# A minibinder for a Caldilineaceae response regulator

The starting design is a 63-residue minibinder that rests two helices against a response regulator transcription factor from Caldilineaceae. All structures and binding effects described here come from computation rather than experiment.

Target sequence, possibly a single domain of the protein: MASQTILVIEDEASTSKLLSHILRREGYQVHTARTGPEGLRLAHEVQPDLIILDIVLPGMDGYEVCRYLRADPDTEKVPILMLTAMGRPADQRVGFEMGADDYITKPFVLADLLNRIRSIFFFSNSSIF

Starting binder sequence: SPEEEEKEAKIYRFIDLAYEYEKRAPDSDAAKRFAVINLAIEKFDSEQLSDLIDEAEEYLAKL

This is the structural model for those sequences.
């Protein structure tokens, strides 16, 4: 079976290394971007099956990235999992308005993150309704 | 460099140990602390990483 591709848009080095390592260990193909514009470019080039997107990015923040992804026919259907700061319910509402599919708060337990990702892929593959 | 490669290997070792512990005890105080450590993992030096690895191994051994 072909492995699924995940694009991680995250400027913080520890978080980017953590995510890329564990996701690759789980068998995903992983690409990383450290800015919003780089993330948008890679979303087109790579055509990932999932985007993990930190809200906090230099310059163009994650909400803006999410809005651009949803406005572009080439990327509008790609599932988006947002990374958000702990205890920010208003941030979650804004993200859903911009088209995010789910959220996880930092700090996150890796097992919870991976379960969330597997659920996203399961529903994407099971959308036969 | 050999030193950077060693540090890098310790980072991945700790992440892997934390994940194995989290699968078995996701709601524990230790899993939550490992989650915080993971987000700052690049900030630890090689000796600190060795101590963290030893701690994670001890927690796993107790499960």
């Amino acid at each position: 079976m072909a492995s699924q591709t995940i694009l991680v848009i995250e400027d913080e080095a520890s978080t980017s290394k953590l995510l890329s390592h564990i996701l690759r260990r789980e068998g995903y193909q992983v690409h990383t971007a450290r800015t919003g514009p780089e993330g948008l470019r890679l979303a087109h080039e790579v055509q990932p099956d999932l985007i993990i997107l930190d809200i906090v990015l230099p310059g163009m923040d994650g909400y803006e990235v999410c809005r651009y992804l949803r406005a572009d026919p080439d990327t509008e259907k790609v599932p988006i999992l947002m990374l958000t700061a702990m205890g920010r319910p208003a941030d979650q509402r804004v993200g859903f308005e911009m088209g995010a599919d789910d959220y996880i708060t930092k700090p996150f337990v890796l097992a919870d993150l991976l379960n969330r990702i597997r659920s996203i892929f399961f529903f994407s593959n099971s959308s036969i309704f | 460099s050999p030193e950077e490669e060693e540090k890098e290997a310790k980072i991945y070792r700790f992440i892997d140990l934390a994940y194995e512990y989290e699968k078995r005890a996701p709601d524990s105080d230790a899993a939550k602390r490992f989650a915080v450590i993971n987000l700052a993992i690049e900030k630890f030096d090689s000796e600190q990483l060795s101590d963290l690895i030893d701690e994670a191994e001890e927690y796993l051994a107790k499960l």

Binder helix 1 follows the target helix that carries K17, L18, H21, I22 and R25. The binder's I15 and Y19 supply nonpolar contacts, while its E8 forms a salt bridge with target K17 and its D16 and E20 pair with target R25. Binder helix 2 lies against the target's P107–V109 loop and reaches target S14.

Each variant is made from the baseline, meaning the best design so far, and is compared with it.

## 1. A40K

A40K, in binder helix 2, is predicted to be helpful. Both the alanine and the lysine only graze target S14, so direct contacts do not explain the gain. The variant becomes the baseline, and K40 is carried forward.

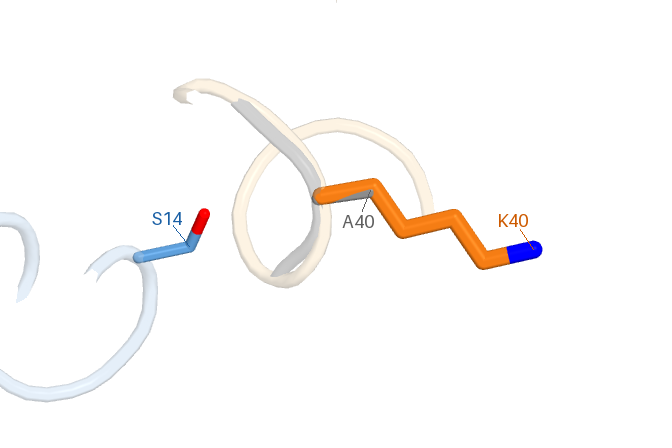
A40K beside target S14, with the old side chain in gray, the new one in orange and the target in blue. The close-ups each come from a single predicted structure, whose polar contacts are dashed; a bond that most other predictions lack is treated as absent in the text.

## 2. Y19I and E42R

With Y19I and E42R together, the modelled interaction gets much weaker. In the baseline, binder Y19 spans target I22, R25, L110, A111 and L114 and hydrogen-bonds to target E26. Binder E42 forms a salt bridge with target K17.

The variant cannot be placed reliably on the target. Isoleucine lacks the reach of tyrosine, and arginine would bring a positive charge close to target K17, so either could contribute. Neither is kept.

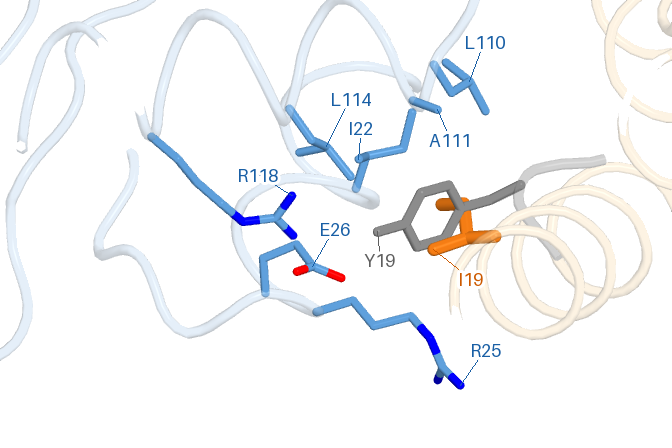
Y19I among target I22, R25, E26, L110, A111, L114 and R118.

## 3. A35G

A35G is predicted to be strongly deleterious. The methyl group of binder A35 rests against target V109, whereas glycine only brushes target P107 and F108. A new hydrogen bond from binder E22 to the backbone of target A111 does not compensate.

Losing the methyl probably loosens the fit against the loop, and the flexibility of glycine may also destabilize helix 2. The baseline keeps A35.

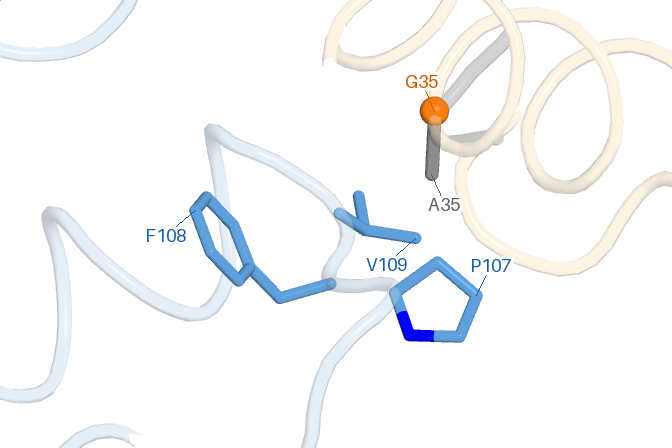
A35G next to target P107, F108 and V109.

## 4. D16H and E20Q

The variant carrying D16H and E20Q is predicted to bind far more weakly. Both original residues sit on binder helix 1 and form salt bridges with target R25, and D16 also hydrogen-bonds to target H21.

No dependable bound arrangement emerges for the variant. A likely reason is that two largely neutral side chains leave the arginine without its acidic partners, although their separate effects are unknown. Both acids stay.

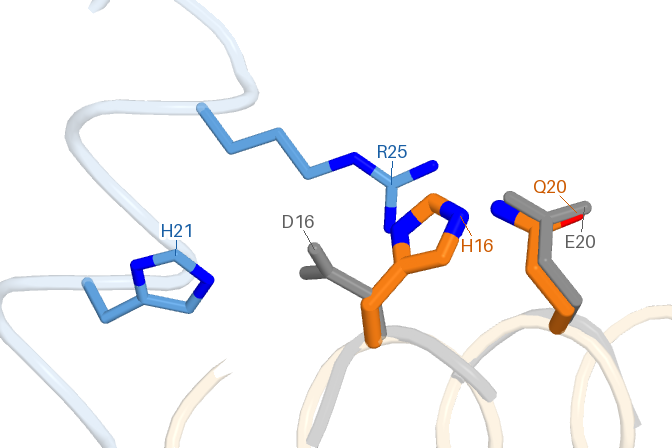
D16H and E20Q near target H21 and R25, with the variant laid onto the baseline's pose.

## 5. Y19R and A35I

Combining Y19R with A35I is predicted to be very harmful. In the baseline, binder Y19 covers a mostly nonpolar patch that includes target I22, L110 and L114, and binder A35 fits against target V109.

The variant's position is too uncertain for its contacts to be read. Arginine would put a charge on that patch, and the bulkier isoleucine may crowd the loop. The baseline is unchanged.

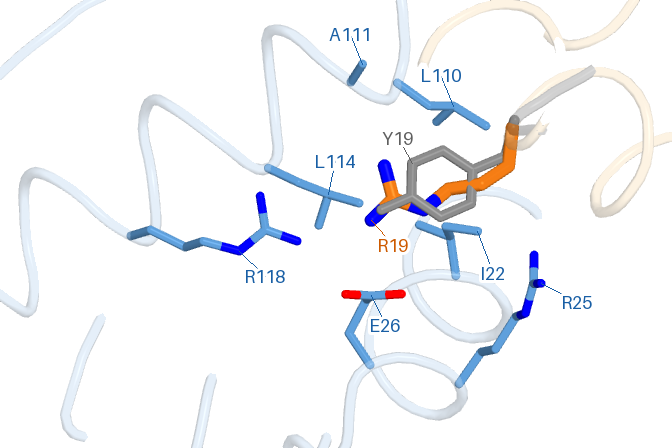
Y19R superimposed on the baseline's pose, among target residues including I22, E26, L110 and L114.

## 6. A31F

The modelled interaction gets weaker with A31F. On binder helix 2, A31 hardly reaches target V109, and phenylalanine makes full contact with it. However, binder A35 loses its own contact with V109, and binder Y19 no longer touches or hydrogen-bonds to target E26.

Binder I15 gains target I22, and binder E22 gains a hydrogen bond to the backbone of target A111. The ring seems to shift how the binder sits, at a greater cost than these additions repay. A31 is retained.

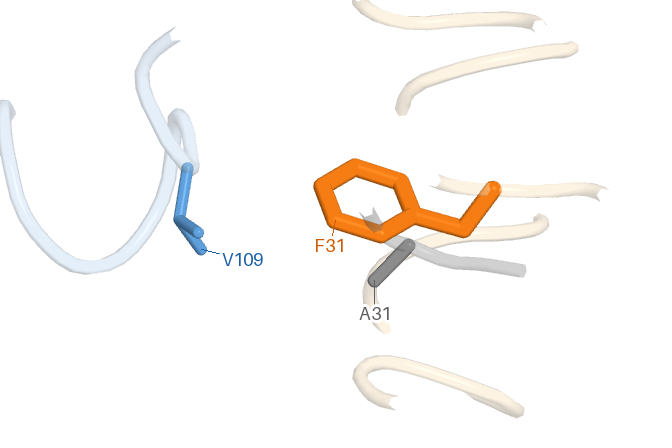
A31F beside target V109.

## 7. N38W

N38W is predicted to be neutral. Binder N38, on helix 2, touches target L18, while tryptophan also reaches target T15, L19, F108 and L110.

Nearby contacts rearrange. Binder I11 and Y12 gain target L18, and binder I15 trades target H21 for I22. Binder E22 and L39 lose their packing against target L110 and T15, respectively. The site has room for a large ring, but the gains and losses appear to cancel, and the baseline keeps N38.

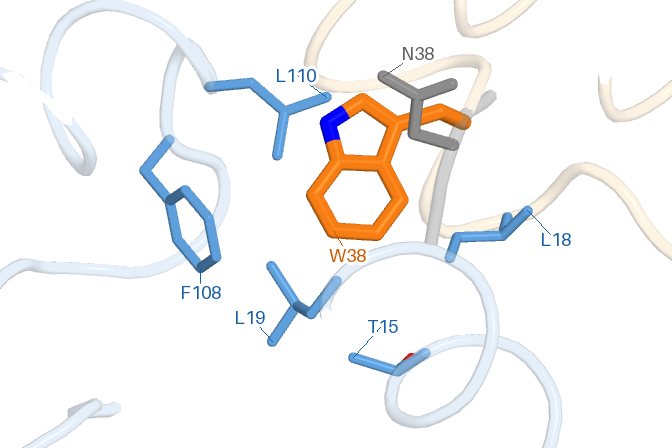
N38W among target T15, L18, L19, F108 and L110.

## 8. Y12A and D16Y

Together, Y12A and D16Y are predicted to be highly deleterious. In the baseline, binder Y12 lies against target K17 and H21, while binder D16 hydrogen-bonds to H21 and pairs with target R25.

The model finds no convincing placement for this variant. Alanine is probably too short to engage K17 or H21, and tyrosine replaces a compact acid with a bulky, uncharged ring. The effects cannot be separated, and both substitutions are dropped.

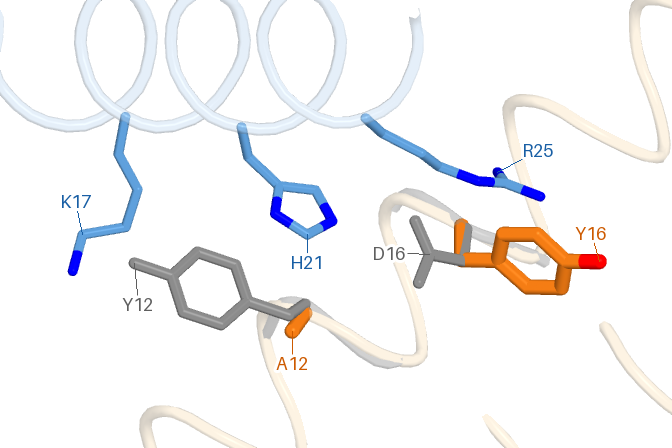
D16Y and Y12A near target K17, H21 and R25, overlaid on the baseline's pose.

## 9. I15M and I41Q

Predicted binding is much weaker with I15M and I41Q. Binder I15 sits in the middle of the helix 1 interface, against target L18 and H21. Binder I41 touches target S14 and shares a backbone hydrogen bond with it.

How the variant would sit is unresolved. Both substitutions exchange a branched, fairly rigid side chain for a longer, flexible one, which may fit these surfaces less well. Both isoleucines remain.

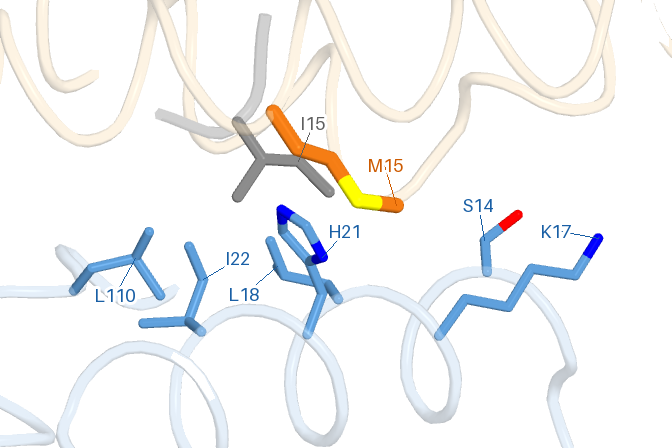
I15M with target S14, K17, L18, H21, I22 and L110.

## 10. Y12N and E22Q

The variant carrying Y12N and E22Q is predicted to bind more tightly. Where binder Y12 simply lies against target K17 and H21, asparagine hydrogen-bonds to both. Binder Q22 preserves the glutamate's contact with target V109 and its hydrogen bond to the backbone of target L110, although it no longer packs against L110.

Elsewhere, binder K23 is no longer close to the like charge of target R25. Binder Y19 loses its hydrogen bond to target E26, and binder E42 loses its salt bridge with target K17. The new hydrogen bonds and reduced repulsion may outweigh these losses, but neither substitution can be credited alone. Both enter the baseline alongside K40.

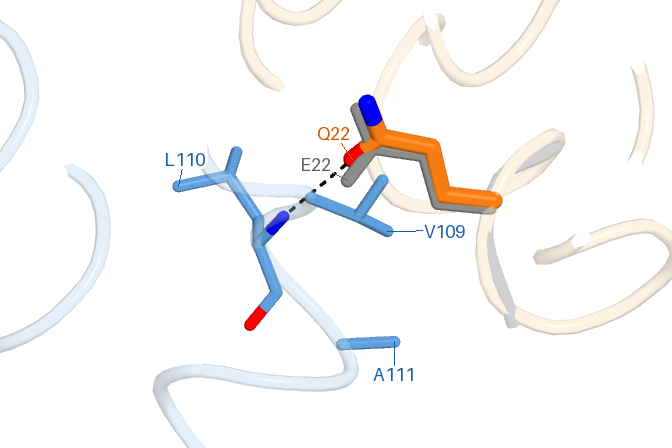
E22Q beside target V109, L110 and A111.

## 11. I15L and K40T

Pairing I15L with K40T is predicted to be very harmful. In this baseline, binder I15 contacts target L18, H21 and I22, and leucine gives up I22. Threonine at binder position 40 only skims target S14, as lysine does.

Binder Y19 regains its hydrogen bond to target E26 but loses target A111, and binder L39 loses target K106 and F108. The different branching of leucine may unsettle the interface, and removing the previously helpful lysine may add to the cost. Neither substitution is adopted.

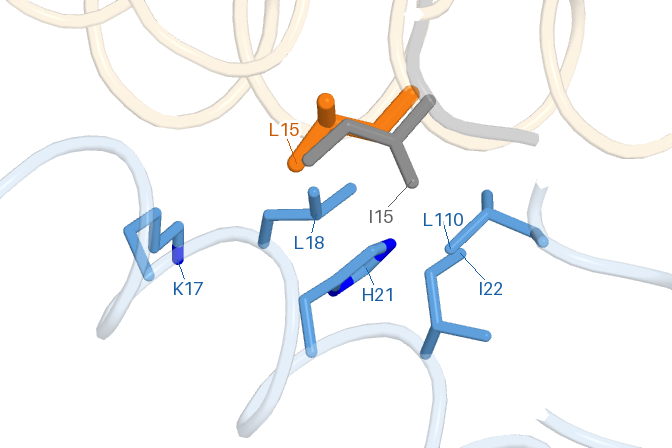
I15L among target K17, L18, H21, I22 and L110.

## 12. E8Y and L39F

E8Y and L39F make the modelled interaction far weaker. Tyrosine at binder position 8 still touches target K17 but cannot form the glutamate's salt bridge. Phenylalanine at binder position 39 keeps the leucine's contacts with target T15, K106, P107 and F108 and adds L18, while binder V36 loses target P107.

The missing charge pair, crowding by the larger ring, or both could be responsible. The baseline stays as it is.

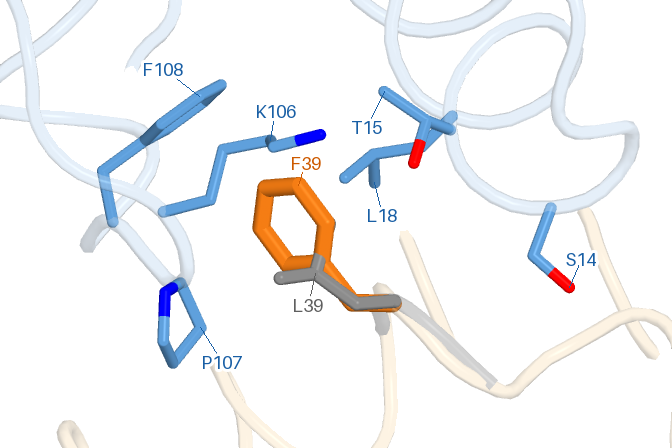
L39F among target S14, T15, L18, K106, P107 and F108.

## 13. E8D and I15T

E8D with I15T is predicted to be strongly deleterious. In the baseline, binder E8 pairs with target K17, and binder I15 fits against target L18, H21 and I22.

The variant yields no trustworthy complex. Aspartate retains the charge but may be too short to reach the lysine well, while threonine brings a smaller, polar side chain to a largely hydrophobic site. E8 and I15 are kept.

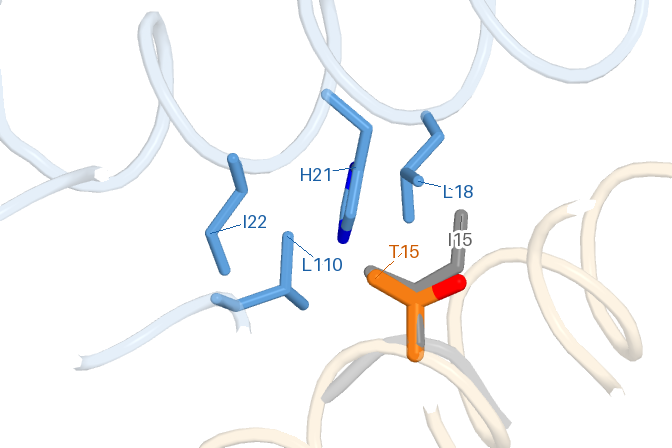
I15T facing target L18, H21, I22 and L110.

## 14. Q22A

With Q22A alone, the design is predicted to bind much more weakly. Binder Q22 leans against target V109 and hydrogen-bonds to the backbone of target L110. Alanine makes only glancing contact with target V109 and A111, and binder Y19 picks up target R25.

The result suggests that this position needs enough length and a polar tip to reach the target's backbone, which both glutamate and glutamine provide. Q22 stays.

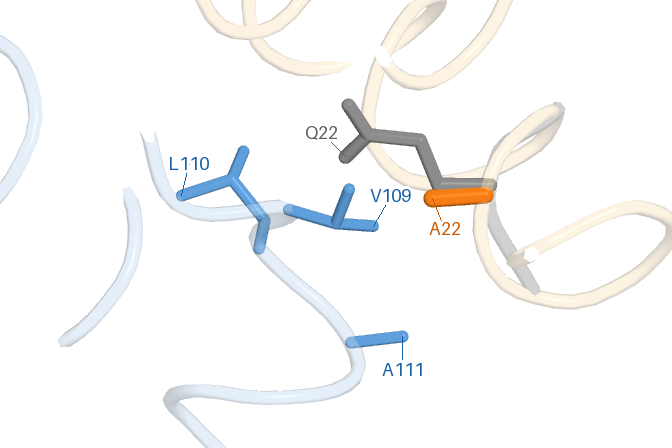
Q22A next to target V109, L110 and A111.

## 15. L39S and E42L

L39S and E42L, both on binder helix 2, are together predicted to be beneficial. Serine gives up the leucine's packing against target T15, K106, P107 and F108, and only lightly touches target E12, S14, T15 and P107. Binder V36 also loses target P107. Binder L42 keeps the glutamate's contacts with target A13, S14 and K17, including the backbone hydrogen bond with S14.

These contacts do not readily explain the gain. Leucine may suit target A13 and the aliphatic stem of K17, and a smaller residue at binder position 39 may let helix 2 settle against the loop. Neither idea is tested separately, and both substitutions join the baseline.

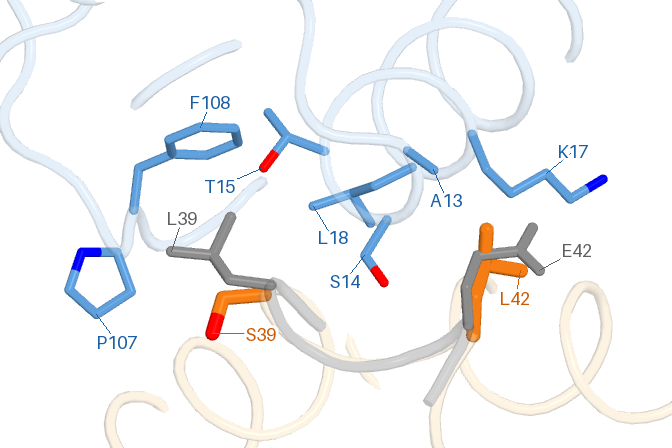
L39S and E42L with target A13, S14, T15, K17, L18, P107 and F108.

## 16. I15M and A35N

The modelled interaction gets much weaker with I15M and A35N. Methionine at binder position 15 keeps target L18 and H21 but exchanges I22 for K17. Binder A35 now nestles against target P107, F108 and V109, and asparagine replaces that packing with a hydrogen bond to the F108 backbone.

Binder Q22 loses both its contact with target V109 and its bond to the backbone of target L110. Binder Y19 shifts from target A111 toward R25 and E26. The larger asparagine may push the binder off the loop, though methionine could also contribute. Neither is carried forward.

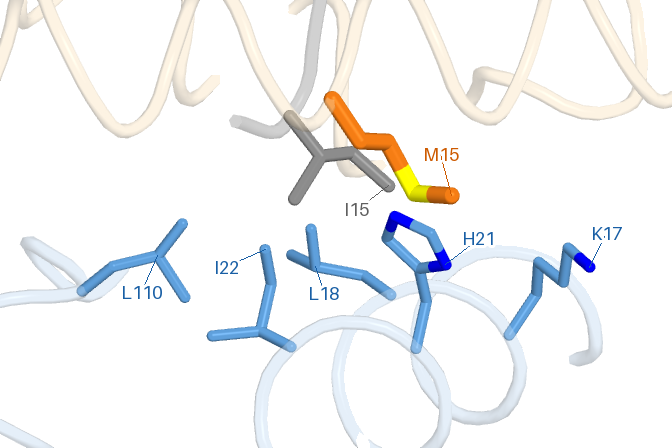
I15M among target K17, L18, H21, I22 and L110.

## The resulting design

The best design is variant 15, which carries Y12N, E22Q, L39S, A40K and E42L. It is predicted to bind far more tightly than the starting design, and its interface is modelled with confidence.

Final binder sequence: SPEEEEKEAKINRFIDLAYEYQKRAPDSDAAKRFAVINSKILKFDSEQLSDLIDEAEEYLAKL

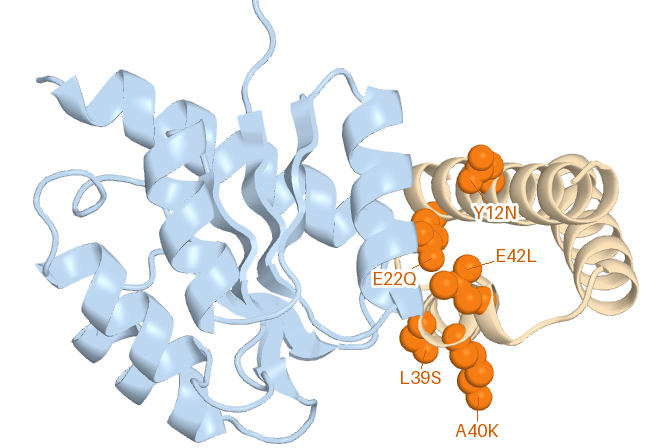
The whole final complex, with the target in pale blue, the binder in pale orange and the side chains that differ from the start as orange spheres.

## What this target wants from a binder

The clearest evidence concerns target P107–L110. Here the predictions favor a small alanine at binder position 35 and a long polar side chain at position 22 that can hydrogen-bond to the backbone of target L110. Trimming either one is predicted to be very harmful by itself.

Along the target helix, the predictions favor binder I15 against target L18, H21 and I22, and binder Y19 across target I22, L110 and L114. Acids at binder positions 8 and 16 complement target K17 and R25, and binder E20 is also best retained. Every variant that alters these positions fares much worse, though always with a second substitution present.

The favored design also has a hydrogen-bonding asparagine at position 12, a small serine at 39, and nonpolar I41 and L42 beside target S14, all judged only in pairs. Lysine at binder position 40 is predicted to help on its own, for reasons that remain unclear.

The predictions argue against removing the acids at binder positions 8 and 16, reshaping its I15 or Y19, or replacing its A35. Added bulk on helix 2 brings no predicted gain: tryptophan at 38 is neutral, phenylalanine at 31 is harmful, and phenylalanine at 39 belongs to a very harmful pair.